# Nanobody design against a Variovorax transporter

The target is a transporter from Variovorax, possibly just one domain of it.

Target sequence: MNPDIQLRHDVFAQLNWDPAVNACDVDVCVENGVVTLRGEVADEAQRQAAERAARRTEGLTTLQNRLIVRDSAGLHTLTQRTA

Starting nanobody, numbered sequentially like the target: QVQLQESGGGLVQAGGSLTLSCAVSGLTAVHTDYGWFRQAPGKEREFVAAIEDGDSYTYYTDSVKGRFTISRDNAKNTVFLQMNSLKPEDTAVYYCAALVKVSDRRNGKKERVFYWGQGTQVTVSS

Predicted structure:
Amino acid sequence: MNPDIQLRHDVFAQLNWDPAVNACDVDVCVENGVVTLRGEVADEAQRQAAERAARRTEGLTTLQNRLIVRDSAGLHTLTQRTA
Amino acid sequence: QVQLQESGGGLVQAGGSLTLSCAVSGLTAVHTDYGWFRQAPGKEREFVAAIEDGDSYTYYTDSVKGRFTISRDNAKNTVFLQMNSLKPEDTAVYYCAALVKVSDRRNGKKERVFYWGQGTQVTVSS
Repeated sequence: MNPDIQLRHDVFAQLNWDPAVNACDVDVCVENGVVTLRGEVADEAQRQAAERAARRTEGLTTLQNRLIVRDSAGLHTLTQRTA
Repeated sequence: QVQLQESGGGLVQAGGSLTLSCAVSGLTAVHTDYGWFRQAPGKEREFVAAIEDGDSYTYYTDSVKGRFTISRDNAKNTVFLQMNSLKPEDTAVYYCAALVKVSDRRNGKKERVFYWGQGTQVTVSS
């Protein structure tokens, strides 16, 4: 099996089976052992949770977190200076 | 109504084997992934194994690799966990789980929904 394909599956398993992470709009790309998380999550807490889950993957050495945080409609659209 | 019913738990001596079954009903989603979790007394529920619907990819937590095998029978909507070389530290309540991806119409976001069984006790004695 191609090592990049195996690593992609293993990262997806960490994301999918962590109940704290909503990975429905997350894509995982692996090229030459470099893992990139792409797509959208609801907030920064989710973005960080997805990274923590992905980093639990055995064999992961390089991770690029390129997840974009969606604006939450009607919650706080002007500023959020703290968590 | 979605229901997951585990069976096959019980008391077994260390080194023994046990097969857990999970009968799934009321779930008609095309792309459902299944897994097993376990919870020992006083501990958090932990992931054990998963099997994906598409390519039947399987994934195991490190402590059970080589000893446990997850499988599924799609015709019977049943998920299995074969547990071999059991150890006392495998003692726990084992939960079957189904993972379904849905669109939440109320907020327009895609979501994951976990469905859980009631659990079956596995006890491994010395």

All structures and binding outcomes here are computer predictions, not measurements.

## Around the target's Asn16 and Trp17

The binder's CDR2 Glu52 grazes the target's Asn16, while in CDR3, Leu99 packs against target Asn16 and Trp17, and Lys110 against target Cys24. Glu52Phe, Leu99Asn and Lys110Met: keep or toss? Keep; predicted binding improves greatly, making this candidate the current lead. On the target, Phe52 covers Phe12 and Ala13, Asn99 hydrogen-bonds to the Asn16 backbone while still touching Trp17, and Met110 stays on Cys24. Added nonpolar packing and the hydrogen bond may both help, but their shares are unknown.

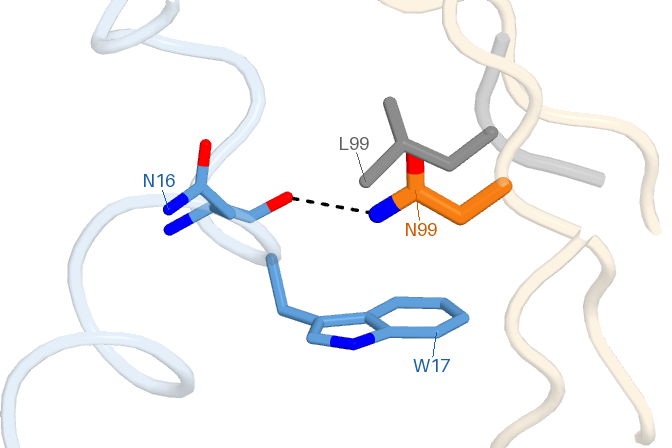
Leu99Asn beside Asn16 and Trp17, with the old side chain gray, the new one orange and target residues blue. Throughout, dashed lines are the polar contacts of just the one model drawn; some don't hold up in repeat predictions, and the text doesn't count them.

In CDR2, Phe52 lies on the target's Phe12 and Ala13, Tyr57 on its His9, and Thr58 brushes its Gln6. What is the call on Phe52Leu, Tyr57His and Thr58Trp? Indifferent; predicted binding is about flat, so the lead stands. Leu52 meets target Ala13 and Trp17, and the other two keep their predecessors' contacts. Leucine may be an adequate greasy substitute, though the changes could offset one another.

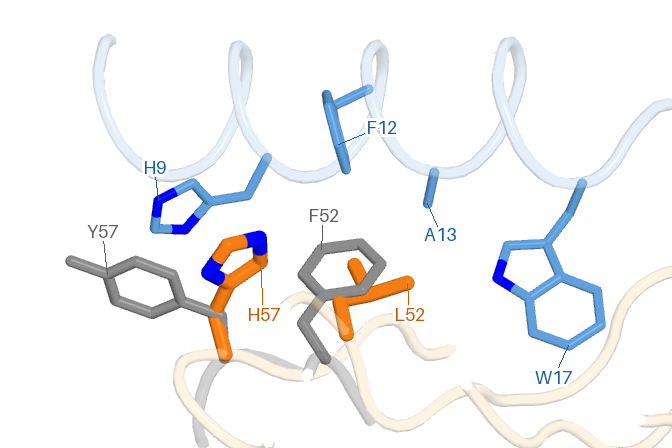
Phe52Leu and Tyr57His with target His9, Phe12, Ala13 and Trp17.

CDR2's Asp53 has no stable partner, Met110 touches the target's Cys24, and CDR3's Arg112 packs and hydrogen-bonds with its Asn16. Are Asp53Tyr, Met110Trp and Arg112Gln positive, negative or null for predicted affinity? Strongly negative. The binder shifts, and its Ala97 leaves target Trp17. Tyr53 finds no partner, Trp110 and Gln112 touch target Cys24, and Gln112 bonds to the backbone of target Asn16 and Ala23. Crowding near Cys24 is one possible cause.

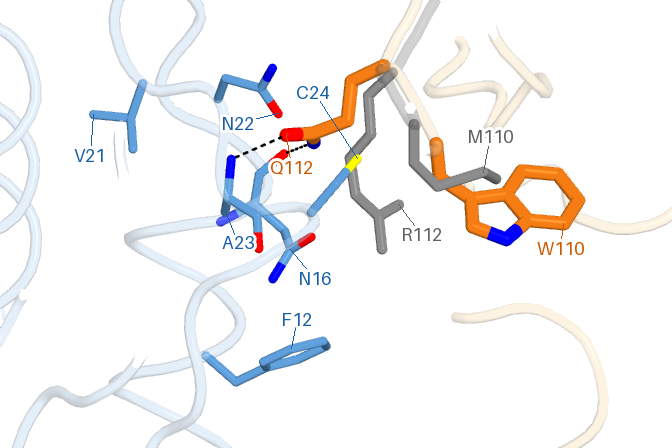
Arg112Gln and Met110Trp near target Asn16, Ala23 and Cys24.

Arg112Gln alone alters that same contact with target Asn16: keep or toss? Toss; predicted binding worsens, though less than with all three changes. Gln112 turns to the target's Ala23 backbone and Cys24, apparently a poor exchange for Asn16.

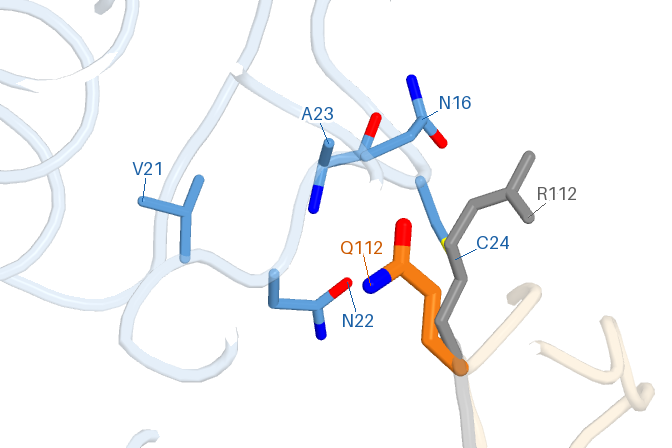
Arg112Gln near target Asn16, Ala23 and Cys24, with the old binder laid onto the new pose.

CDR2's Ala50 sits against the target's Trp17. Your call on Ala50Glu? Cut; predicted binding falls sharply, and no reliable pose emerges. A larger, charged side chain probably cannot be buried beside the indole ring.

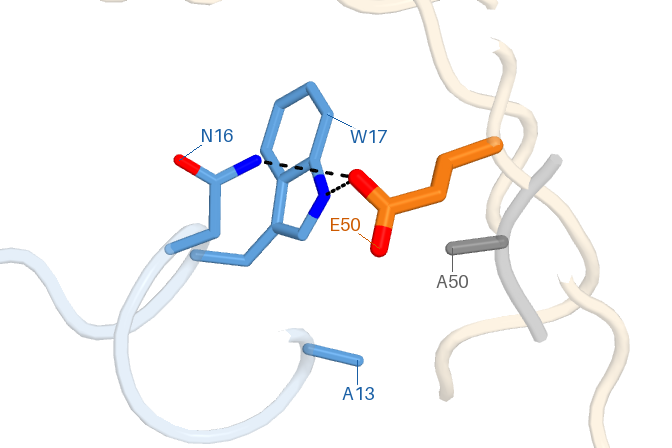
Ala50Glu with target Ala13, Asn16 and Trp17.

How does Arg112Lys, again at the contact with target Asn16, rate for affinity? Negative, in the prediction. Lys112 hydrogen-bonds to the backbone of target Leu15, Asn16, Asp18 and Val21, and binder Lys109 gains a salt bridge to target Asp25. These contacts do not explain the drop, but positive charge alone seems insufficient.

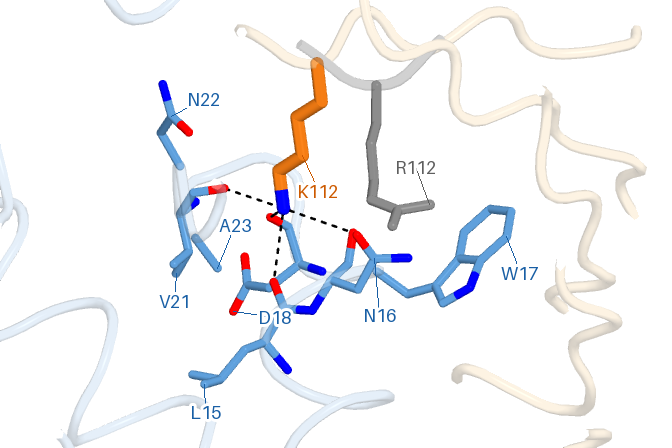
Arg112Lys among target Leu15, Asn16, Asp18 and Val21.

Arg112Ser puts a short side chain opposite target Asn16: keep or toss? Toss; modelled binding weakens. Ser112 only skims the target's Asn22 and Cys24, although binder Asp33 and Lys101 now bond to its Asn16. Arginine's reach and flat, hydrogen-bonding tip together may be what all three replacements lack.

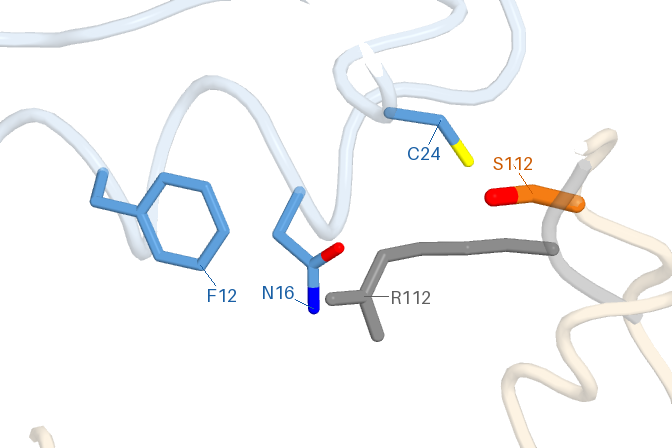
Arg112Ser with target Phe12, Asn16 and Cys24.

## The target's helical face and nearby loops

Tyr57 rests on the target's His9. Is Tyr57Pro one to keep, cut or shrug at? Cut; predicted binding worsens. Pro57 still touches that histidine, so the cost may come from losing a broad ring or constraining the CDR2 backbone.

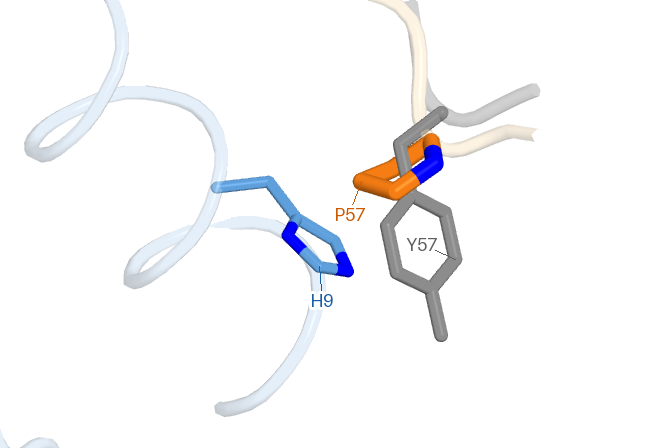
Tyr57Pro beside target His9.

In CDR3, Ala98 grazes the target's Trp17, Glu111 grazes its Asn22 and Cys24, and Arg112 holds its Asn16. How do Ala98Thr, Glu111Thr and Arg112Tyr rate? Strongly negative for predicted affinity, with no dependable placement. Losing arginine probably contributes, given the single changes there.

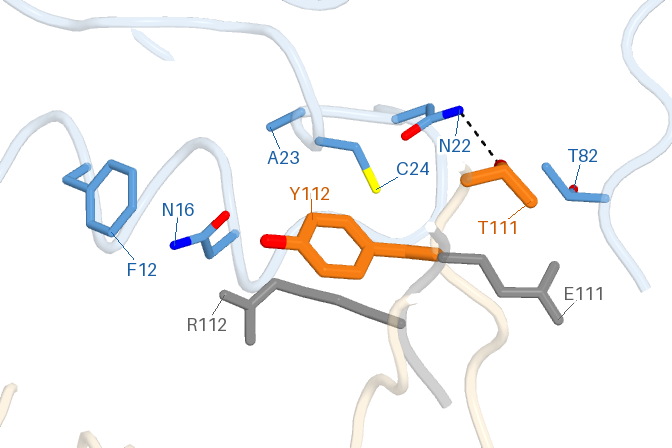
Arg112Tyr and Glu111Thr near target Asn16, Asn22 and Cys24.

CDR1's Tyr34 makes only glancing contact with the target's Trp17. Tyr34Leu: keep or toss? Toss; computed binding worsens. Leu34 is just as peripheral, but binder Ala97 loses target Trp17 while binder Trp116 gains target Pro19. Tyrosine may support the neighbors that cradle Trp17.

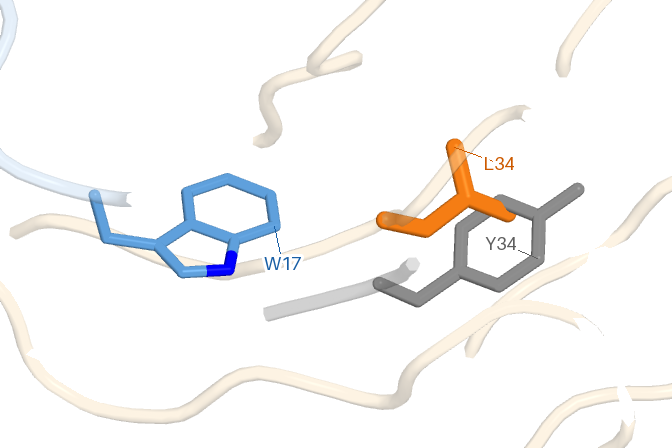
Tyr34Leu near target Trp17.

Asn99 bonds to the target's Asn16 backbone and lies against its Trp17. What is the call on Asn99Asp? Cut; predicted binding drops steeply, leaving no trustworthy pose. Aspartate has a similar shape, but it likely buries a charge and cannot donate a hydrogen bond to a backbone carbonyl.

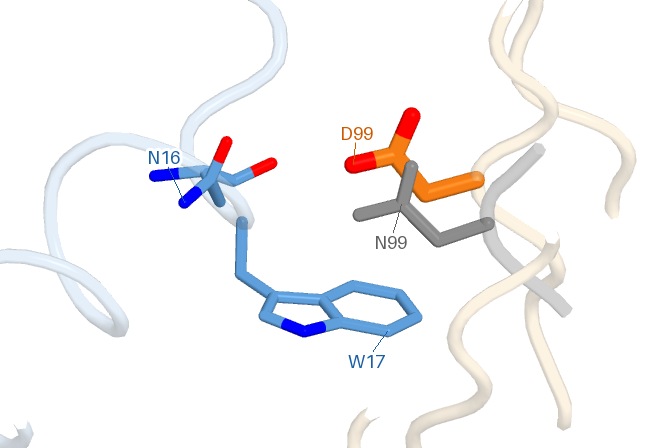
Asn99Asp with target Asn16 and Trp17.

CDR3's Lys109 sits near the target's Arg70, another positive charge. Is Lys109Arg positive, negative or null? Positive; predicted affinity rises, and this becomes the current lead. Arg109 forms salt bridges with target Asp25 and Glu40 and packs against Arg70. Its broad guanidinium group may gain enough from these contacts to outweigh the remaining repulsion.

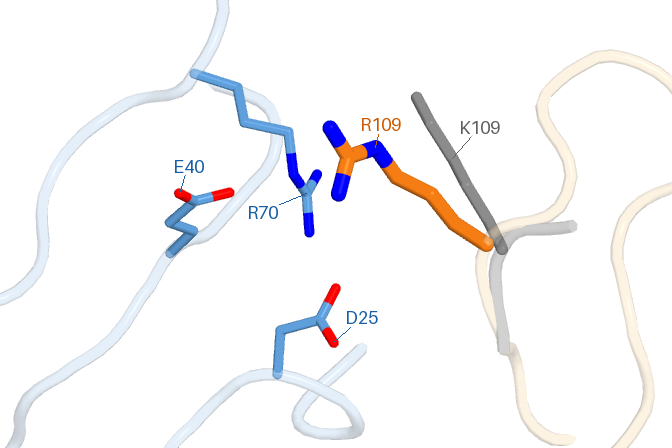
Lys109Arg with target Asp25, Glu40 and Arg70.

## The aromatic contacts and their neighbors

Tyr34 skims the target's Trp17, Asn99 engages its Asn16 and Trp17, and CDR3's Asp104 has no steady partner. Tyr34Met, Asn99Leu and Asp104Asn: keep or toss? Toss; predicted binding is much worse. Met34 and Asn104 remain peripheral, and Leu99 packs without the hydrogen bond. Binder Arg112 gains backbone bonds, but Phe52 leaves target Phe12 and Tyr57 loses bonds to the backbone of target His9 and Asp10. Removing the amide at 99 may matter, as may replacing Tyr34.

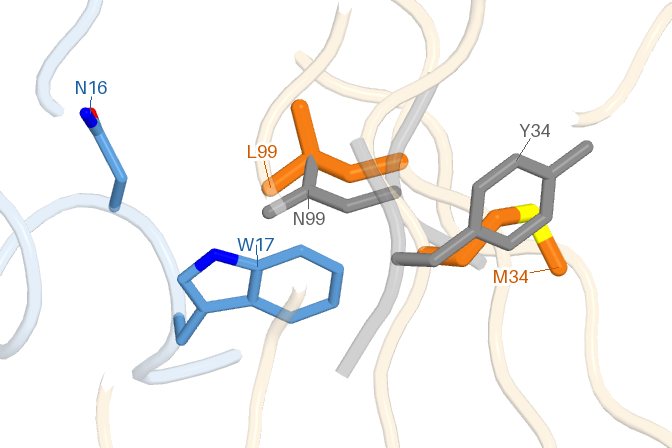
Asn99Leu and Tyr34Met near target Asn16 and Trp17.

CDR1's Thr32 has no lasting contact, Tyr57 hydrogen-bonds with the target's His9 and Asp10, and CDR3's Phe114 packs on its Trp17 and Pro19. Your call on Thr32Ala, Tyr57Phe and Phe114Tyr? Keep; predicted binding improves, and this candidate becomes the current lead. Tyr114 retains the packing and adds a bond to the target's Asn16 backbone. Phe57 gives up its hydrogen bonds but covers target His9 and Phe12, while Ala32 stays out of contact. Either ring could be responsible. Arg109's salt bridges disappear, so they seem dispensable.

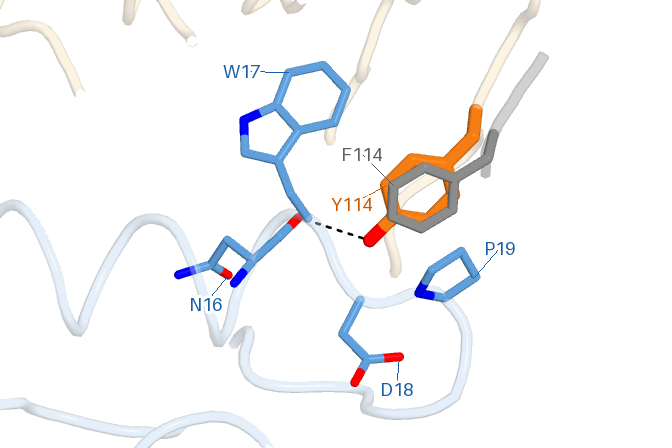
Phe114Tyr with target Asn16, Trp17, Asp18 and Pro19.

Tyr114 now touches the target's Asn16, Trp17 and Pro19. How would you rate Tyr114Ser? Strongly negative for predicted affinity, with no convincing pose. Serine keeps a hydroxyl but presumably lacks both the reach to use it and the ring's packing surface.

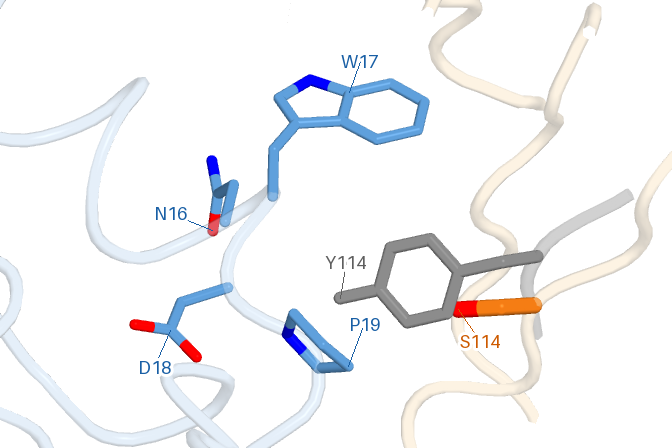
Tyr114Ser with target Asn16, Trp17, Asp18 and Pro19.

CDR2's Tyr59 covers the target's Asp10 and Ala13 and bonds to its Gln14, Ala98 brushes its Trp17, and Arg112 meets its Asn16 and Cys24. Tyr59Pro, Ala98Val and Arg112Gly: keep or toss? Toss; predicted binding is far weaker and the placement uncertain. Two large contacting side chains vanish together, and proline may also distort the strand.

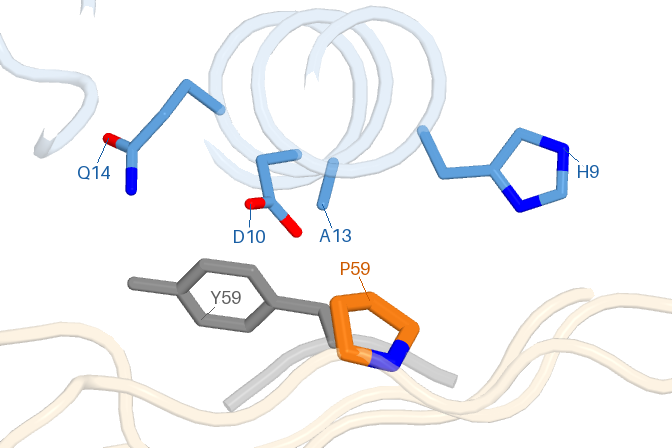
Tyr59Pro with target His9, Asp10, Ala13 and Gln14.

Phe52 spans the target's Phe12, Ala13 and Trp17, Phe57 its His9 and Phe12, and Arg112 its Asn16 and Cys24. What is the call on Phe52Met, Phe57Ile and Arg112Val? Cut; modelled binding falls heavily, without a settled pose. Losing both rings along with arginine plausibly removes too much contact, though no single change can be blamed.

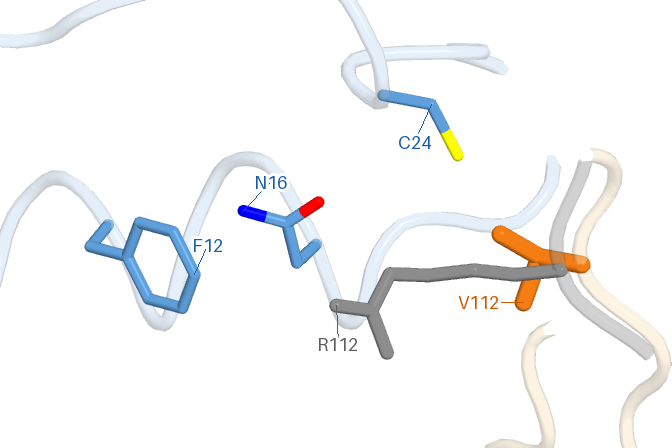
Arg112Val near target Phe12, Asn16 and Cys24, with the variant laid onto the earlier design's pose.

How does Phe52Val alone rate, at that patch of target Phe12, Ala13 and Trp17? Strongly negative for predicted affinity. Val52 makes no steady contact, binder Phe47 loses target Ala13, and Phe57 loses target Phe12. Valine is probably too short, whereas the longer leucine still reached the helix.

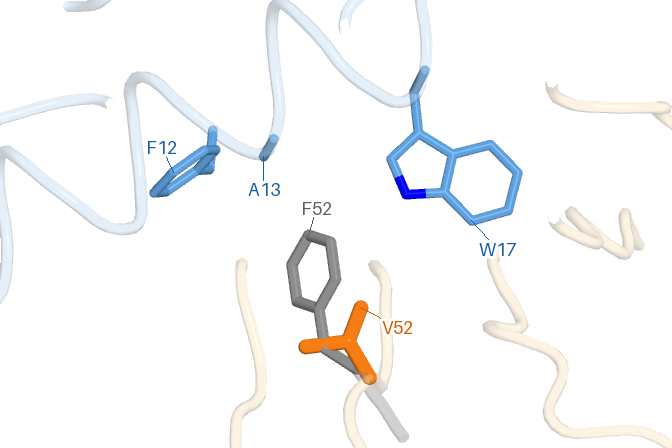
Phe52Val with target Phe12, Ala13 and Trp17.

Phe52, Asn99 and Tyr114 all touch the target's Trp17, and the latter two bond to its Asn16 backbone. Phe52Pro, Asn99Tyr and Tyr114Pro: keep or toss? Toss; predicted binding worsens greatly, and no credible pose remains. The prolines remove two rings, and Tyr99 may crowd the site.

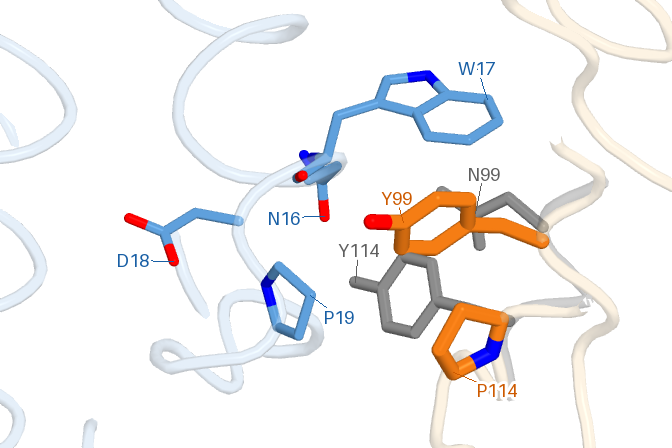
Asn99Tyr and Tyr114Pro near target Asn16, Trp17 and Pro19, with the variant laid onto the earlier design's pose.

## What this target wants from a binder

The best design carries Thr32Ala, Glu52Phe, Tyr57Phe, Leu99Asn, Lys109Arg, Lys110Met and Phe114Tyr. Its interface is confidently modelled, and its predicted binding is far better than the starting nanobody's.

Final sequence: QVQLQESGGGLVQAGGSLTLSCAVSGLTAVHADYGWFRQAPGKEREFVAAIFDGDSFTYYTDSVKGRFTISRDNAKNTVFLQMNSLKPEDTAVYYCAANVKVSDRRNGRMERVYYWGQGTQVTVSS

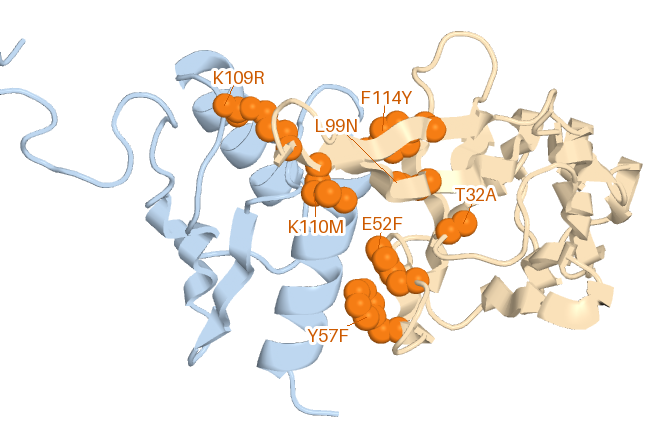
The whole final complex, with the target pale blue, the binder pale orange and side chains that differ from the start as orange spheres.

The predictions favor enclosing the target's Trp17, with binder Asp33, Phe37, Phe47, Ala50, Phe52, Ala97, Asn99 and Tyr114 around it. Position 50 suits a small side chain, 52 a large hydrophobic one, 99 a neutral amide and 114 an aromatic ring. Asn99 and Tyr114 also hydrogen-bond to the target's Asn16 backbone.

Along the target's helix from His9 to Gln14, the favored design has rings at binder positions 57 and 59. Arginine is preferred at 112, facing target Asn16, and at 109, near target Arg70. Tyr34 is worth retaining despite its marginal contact.

The predictions argue against acids at binder positions 50 and 99, short side chains at 52 and 114, proline at 57, and replacing Arg112, even with lysine.